The target is a protein containing a DUF192 domain, and the binder is a nanobody. The site is mostly loops, with a little strand and helix, and mixes nonpolar side chains with several glutamates.

Target sequence: MTLTRRQLLKTSLGVSLAASLPLPLLSAWAAENSQATTLPLAIHSREGPHRLDVEVAETTAQRQRGLMGREHLPETRGMLFRFESEQPAGNAFWMYRTLIPLDIAYIDGEGRIVAINTMQPCESEAPRECPTYPAGTAYYSALEVNAGYFAERGIQVGDCVSVPALAGFCRPE

Starting nanobody: QVQLVESGGALVQPGGSLRLSCAASGFTVSGSYARWYRQAPGKEREWVAGMYGSKGYTSYEDSVKGRFTISRDDARNTVYLQMNSLKPEDTAVYYCNVFKKKRYWGQGTQVTVSS

The two are predicted to dock like this:
Amino acid sequence: MTLTRRQLLKTSLGVSLAASLPLPLLSAWAAENSQATTLPLAIHSREGPHRLDVEVAETTAQRQRGLMGREHLPETRGMLFRFESEQPAGNAFWMYRTLIPLDIAYIDGEGRIVAINTMQPCESEAPRECPTYPAGTAYYSALEVNAGYFAERGIQVGDCVSVPALAGFCRPE
Amino acid sequence: QVQLVESGGALVQPGGSLRLSCAASGFTVSGSYARWYRQAPGKEREWVAGMYGSKGYTSYEDSVKGRFTISRDDARNTVYLQMNSLKPEDTAVYYCNVFKKKRYWGQGTQVTVSS
Repeated sequence: MTLTRRQLLKTSLGVSLAASLPLPLLSAWAAENSQATTLPLAIHSREGPHRLDVEVAETTAQRQRGLMGREHLPETRGMLFRFESEQPAGNAFWMYRTLIPLDIAYIDGEGRIVAINTMQPCESEAPRECPTYPAGTAYYSALEVNAGYFAERGIQVGDCVSVPALAGFCRPE
Repeated sequence: QVQLVESGGALVQPGGSLRLSCAASGFTVSGSYARWYRQAPGKEREWVAGMYGSKGYTSYEDSVKGRFTISRDDARNTVYLQMNSLKPEDTAVYYCNVFKKKRYWGQGTQVTVSS
């Protein structure tokens, strides 16, 4: 007359046999989809080239998310923020919901670093309380890496950034 | 000037425990971002554990999660790594790394877990 809870659970479990079969497939799919989509990038300083593998943030949603929630960023990983047009000097980055300290390099349309800032995590949940870190000059892209990365390697304003897969960056010599 | 000095590295049997210390001078560890790294012979230095923010949120590399604990004693100006259930693959030089305005490294302390 009436279905029992045990009967419904058995029927539901039977219908979800696909869940057991796709668990290995879901893991493989998740691994394939979570495989880093990165590009090689090099920064050319007086002390030689410094190689990074960068995630690229190109859409507004990707740029707004940035490195939020990351508890760790590998030492040779970074994020390259790209824009379709020149950004004004006052267009600033911030550290809302960013858990680790970062360095940022602002990069012009020829691939030259034009400004560098070191940024602290914002511990406020109120976005308006988070400081901003403007470039102070126009730029076309920005590179975020672990805080201290640039200073430890002698990377300075004026240094050339190459990204072989992308236009608007320096060509390595 | 800022100085980080690691200590507590030793030879220990598998399953044993060690507590590493990272004593800071020249700045306060309160409000800093503290991390532990390790480097086994012939390998790249790898991140092990981190503590960040004024609330001291912690995170761990997957292979040490549940066995290692990072902590901070503001009164002693020291960062710790408690290492439990040690395995031979934990053998490495352990480095303290602290960020506050600049990023600083210690000289390392050797941990050896004999098989």

None of these nanobodies was made or assayed, so every structure and binding effect is a prediction. Numbering runs sequentially along each chain, without an antibody scheme. Each trial mutates the reference, meaning the best design so far, and is compared with it.

Trial 1 is p.Tyr33Leu in the binder's CDR1, and predicted binding is reduced. Tyr33 rests against target Pro101, whereas with leucine the model finds no convincing placement for the nanobody. Aromatic rings stack well on proline, and a shorter, branched side chain probably covers it poorly.

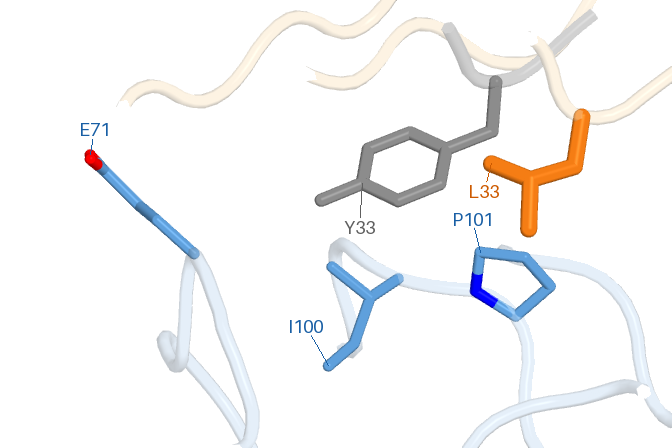
Binder p.Tyr33Leu near target Glu71, Ile100 and Pro101, with the old side chain gray, the new one orange and target residues blue. Here and below, any dashes link polar atoms that lie close in one sampled model; the text counts only contacts that most of the models share.

Trial 2, p.Tyr33His, is expected to be a weaker binder. The tyrosine's contact with target Pro101 again gives way to an uncertain complex. Histidine is aromatic but smaller and more polar, which suggests that having a ring is not enough.

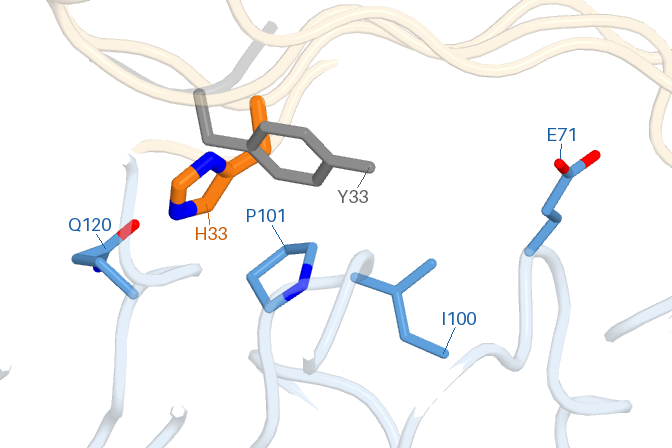
Binder p.Tyr33His with target Glu71, Ile100, Pro101 and Gln120.

Trial 3 combines p.Tyr33Phe with p.Phe99Tyr in CDR3, and the variant is predicted to bind more weakly. In the reference, both binder rings touch target Pro101, and Phe99 also lies against target Thr118, Gln120 and Ala147. The variant has no reliable binding mode. One ring loses a hydroxyl while the other gains one, and either change could be responsible. The starting design remains the reference.

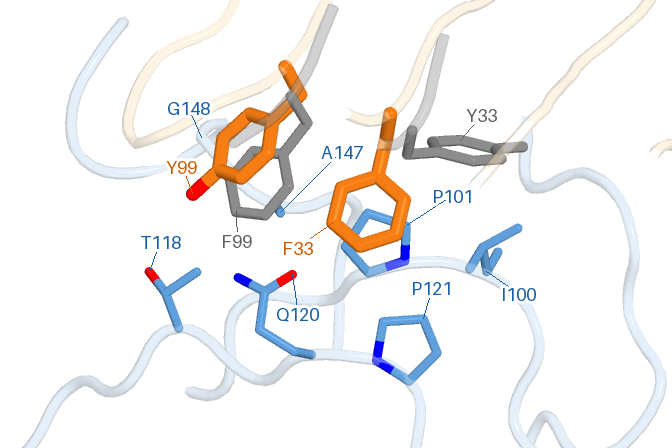
Binder p.Tyr33Phe and p.Phe99Tyr around target Pro101, Thr118, Gln120 and Ala147.

In trial 4, p.Arg103Asn in CDR3 is expected to enhance affinity. The arginine forms salt bridges with target Glu75 and Glu152 and a hydrogen bond to the Ala147 backbone, but it also sits near the target's positive Arg153. Asparagine keeps the backbone bond, and both hydrogen-bonds to and lies against Glu152. Binder Arg45, in the framework, now pairs with Glu75, while binder Arg35 loses its bond to target Asn146 and binder Phe99 leaves Gln120. A neutral amide plausibly keeps the useful polar contacts without the repulsion. This variant becomes the reference.

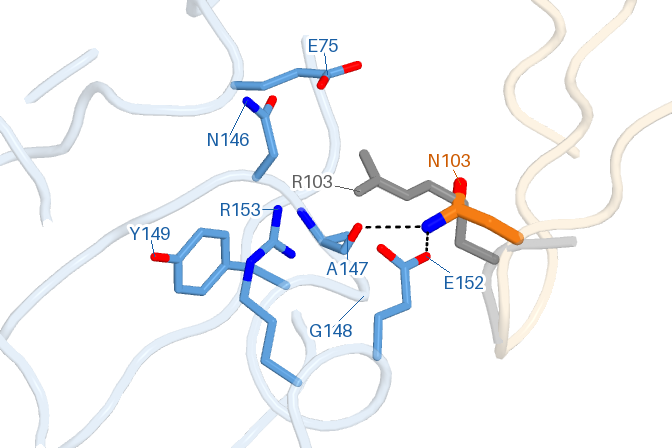
Binder p.Arg103Asn among target Glu75, Ala147, Glu152 and Arg153.

Trial 5 changes the same position with p.Asn103Met, and the nanobody is much less likely to bind, by the model. Asparagine's bonds to target Ala147 and Glu152 are replaced by no dependable arrangement at all. Arginine and asparagine can both donate side-chain hydrogen bonds and methionine cannot, so a donor seems to matter here. Asn103 stays.

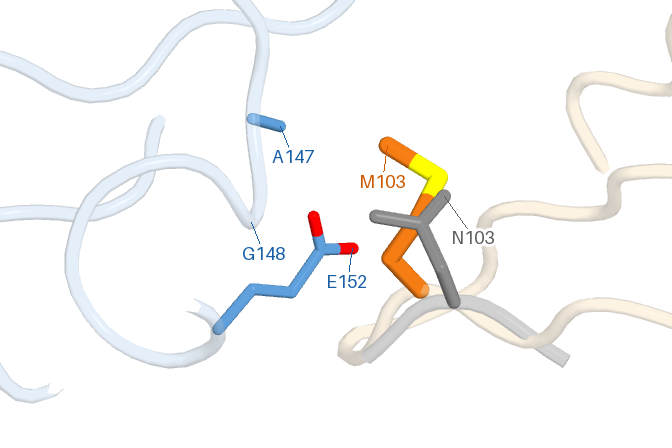
Binder p.Asn103Met beside target Ala147, Gly148 and Glu152.

Trial 6 pairs p.Tyr52Phe with p.Tyr57Asp, both in CDR2, and predicted binding is improved. In the current reference, Tyr52 touches target Pro121, while Tyr57 lies against target Glu71 and Leu99 and hydrogen-bonds to Glu71. Afterwards Phe52 occupies the Glu71 and Leu99 surface, and Asp57 has no lasting contact.

Other contacts shift too. Binder Gly53 gains a backbone-to-backbone hydrogen bond with target Leu99, and binder Ser59 and Trp105 bond to target Glu71 and Glu152, respectively. Binder Ser54 loses its bond to target Glu123, and binder Phe99 and Asn103 lose packing on Thr118 and Glu152, respectively. The loop may be seating more closely, but neither mutation can be credited alone. Both are carried forward.

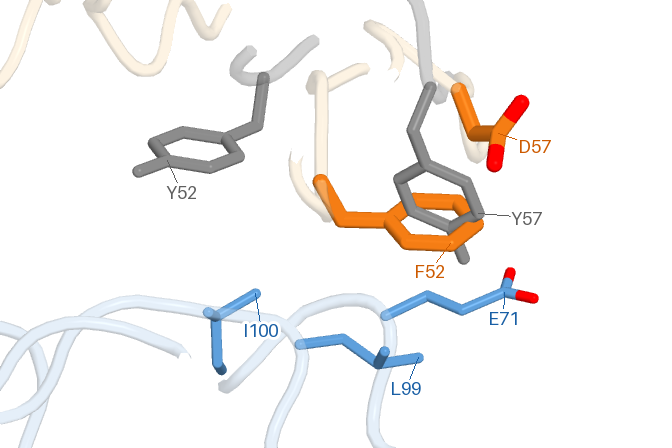
Binder p.Tyr52Phe and p.Tyr57Asp near target Glu71, Leu99 and Ile100, with the old binder laid onto the new pose.

With p.Ser54Thr in CDR2, trial 7 is predicted to bind more tightly. Serine only grazes target Glu123, whereas threonine hydrogen-bonds to it through both backbone and side chain. Threonine retains the hydroxyl, and its branching may steady the loop in a position to use it. The gain comes even though binder Asp57 now lies near the similarly charged Glu123. Thr54 joins the reference.

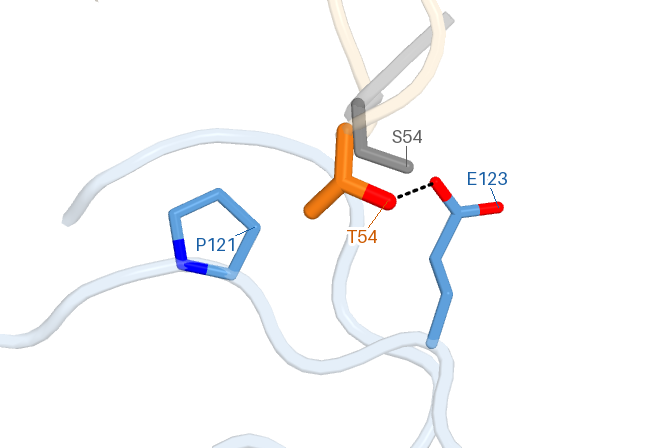
Binder p.Ser54Thr next to target Pro121 and Glu123.

Trial 8 applies p.Tyr33Leu to this updated reference, and it is expected to reduce affinity sharply. Tyr33 by now touches both target Pro101 and Pro121, and the leucine variant cannot be placed with confidence. The changes elsewhere evidently do not make up for losing a broad ring against these prolines.

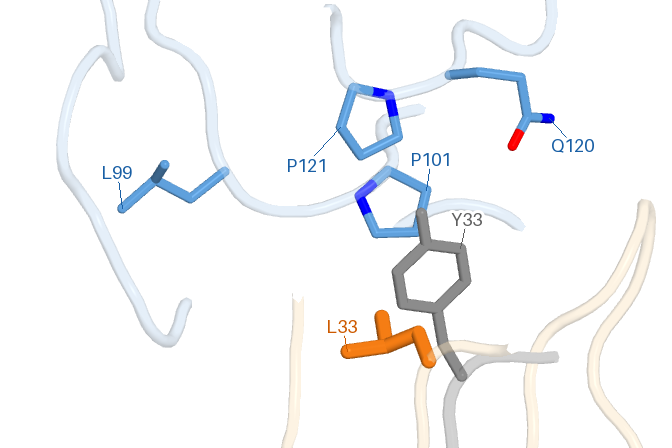
Binder p.Tyr33Leu with target Leu99, Pro101, Gln120 and Pro121.

Trial 9 makes p.Arg35Ser in CDR1 together with p.Phe99Gly, and the result is expected to be a far weaker binder. Binder Arg35 only brushes target Pro101, while binder Phe99 covers Pro101, Ala147 and Gly148. No trustworthy complex emerges after the change. Removing the ring is the more obvious suspect, since glycine leaves nothing to pack and loosens the backbone, but this trial cannot separate the two mutations. Neither is kept.

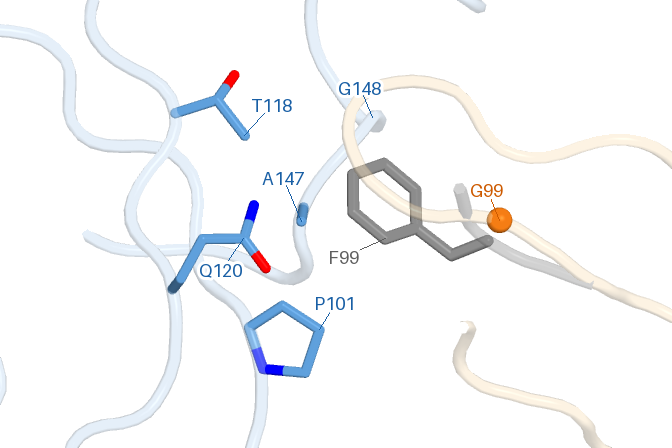
Binder p.Phe99Gly near target Pro101, Ala147 and Gly148, with the variant laid onto the earlier design's pose.

In trial 10, p.Phe52Ile makes the nanobody more likely to bind, by the model. Isoleucine sits against target Glu71 and Leu99 just as phenylalanine does, and binder Lys55 gains packing against target Glu123. This surface apparently does not require an aromatic ring, and a compact hydrophobe may let the loop settle better, though such similar contacts only partly explain the gain. The reference now carries Ile52.

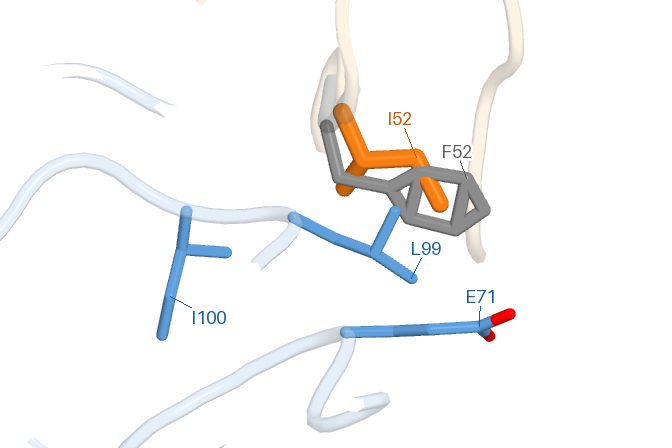
Binder p.Phe52Ile against target Glu71, Leu99 and Ile100.

Trial 11 is p.Lys55Val in CDR2, for which predicted binding is greatly reduced. Lysine lies along target Glu123, while valine makes no persistent contact. Binder Asp57 is no longer near Glu123, and binder Trp105 loses its bond to target Glu152. Lysine's reach and positive charge probably suit this acidic neighborhood, although no salt bridge is modelled. Lys55 is retained.

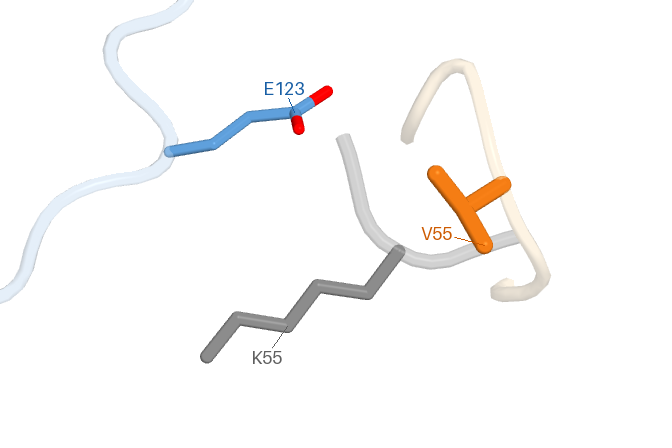
Binder p.Lys55Val near target Glu123.

Trial 12, p.Gly53Asp in CDR2, is predicted to bind much more weakly. Glycine's backbone bonds to the backbone of target Leu99, whereas the aspartate variant has no credible docked position. A side chain may simply not fit where the two main chains meet, and a negative one near target Glu123 could add repulsion.

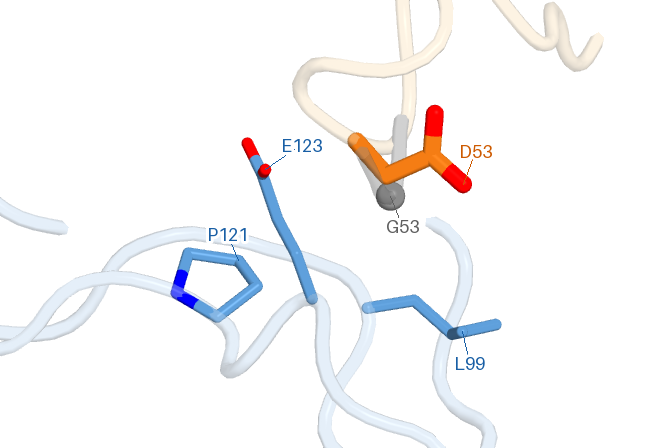
Binder p.Gly53Asp with target Leu99, Pro121 and Glu123.

The uncharged p.Gly53Val of trial 13 is also expected to reduce affinity greatly. Valine skims target Leu99, Pro121 and Glu123 without making glycine's backbone bond. Binder Thr54 trades its hydrogen bonds to Glu123 for simple packing, and binder Tyr33 shifts from target Pro121 to Ile100. Added bulk appears to displace the loop even without a charge.

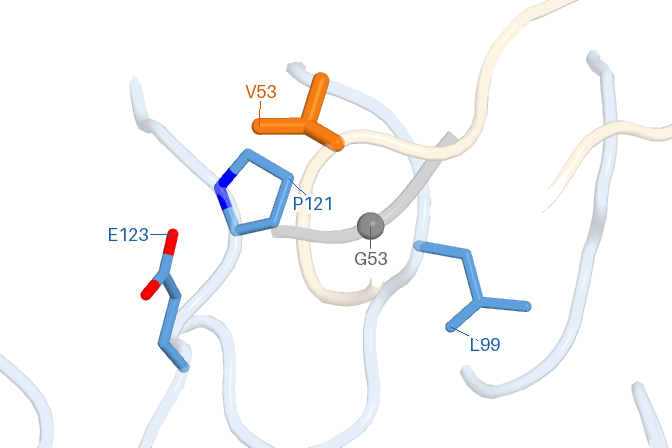
Binder p.Gly53Val among target Leu99, Pro121 and Glu123.

Trial 14 introduces p.Thr54Glu, and predicted binding is essentially unchanged. Like threonine, glutamate touches target Pro121 and bonds to Glu123 through its own backbone. It also reaches target Cys122 and hydrogen-bonds to the Glu123 backbone, but brings its negative charge close to that residue's carboxylate. The added contact and the repulsion may cancel. The reference keeps Thr54.

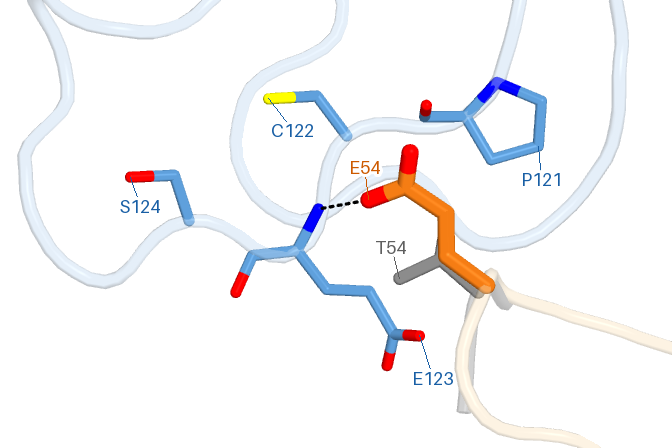
Binder p.Thr54Glu alongside target Pro121, Cys122, Glu123 and Ser124.

Trial 15, p.Gly53Ser, is far less likely to bind, by the model. The backbone bond to target Leu99 disappears, and serine finds no stable contact. Binder Thr54 shifts its packing from target Pro121 to Glu123, and binder Lys55 and Asp57 move off Glu123. Since even a small side chain fares badly, the position probably needs glycine's minimal size or its backbone flexibility.

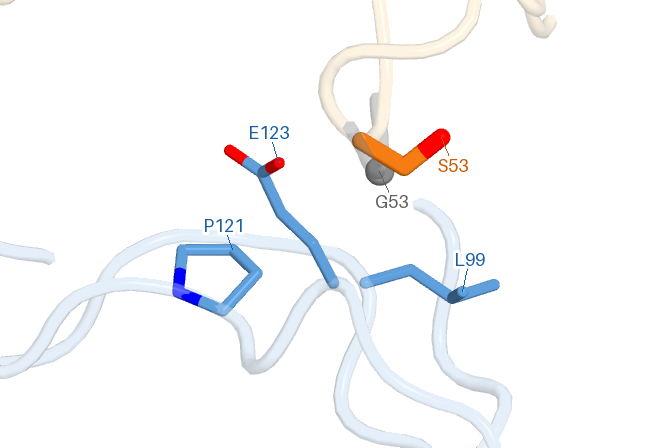
Binder p.Gly53Ser near target Leu99, Pro121 and Glu123.

The best design overall is the one from trial 10, which differs from the start by p.Tyr52Ile, p.Ser54Thr, p.Tyr57Asp and p.Arg103Asn. It is expected to be a much stronger binder than the starting nanobody, and its interface is modelled with confidence.

Final nanobody: QVQLVESGGALVQPGGSLRLSCAASGFTVSGSYARWYRQAPGKEREWVAGMIGTKGDTSYEDSVKGRFTISRDDARNTVYLQMNSLKPEDTAVYYCNVFKKKNYWGQGTQVTVSS

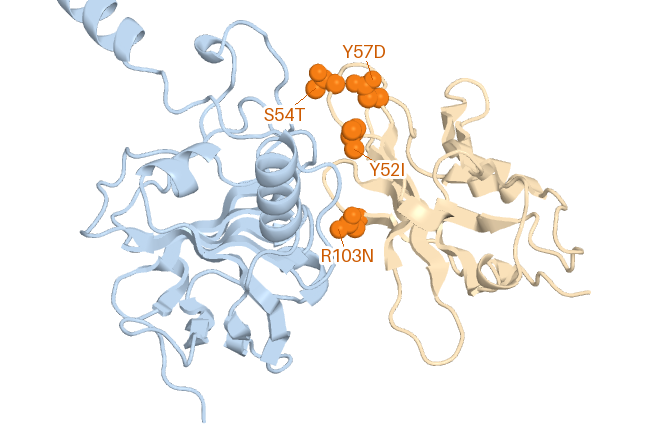
The whole final complex, with the target pale blue, the binder pale orange and side chains that differ from the start as orange spheres.

For this target, the predictions favor large aromatic side chains around its Pro101. Binder Tyr33 covers Pro101 and Pro121, and binder Phe99 spans Pro101, Thr118 and Ala147, although position 99 is never changed on its own. In CDR2 they favor a compact hydrophobe at 52 against target Glu71 and Leu99, and glycine at 53 for the backbone bond to Leu99. Target Glu123 is well served by a hydrogen-bonding threonine at 54, where glutamate does about as well, and by lysine at 55. Asp57 is retained without evidence of a benefit of its own.

At binder position 103, the model prefers a neutral hydrogen-bond donor for target Ala147 and Glu152. Supporting contacts, which no trial mutates, come from binder Tyr37 and Arg45 at target Glu75, Trp47 at His72, Ser59 at Glu71 and Trp105 at Glu152. The predictions argue against leucine or histidine at 33, adding a side chain at 53, a short hydrophobe at 55, and, at 103, either a nonpolar side chain or a positive charge near target Arg153.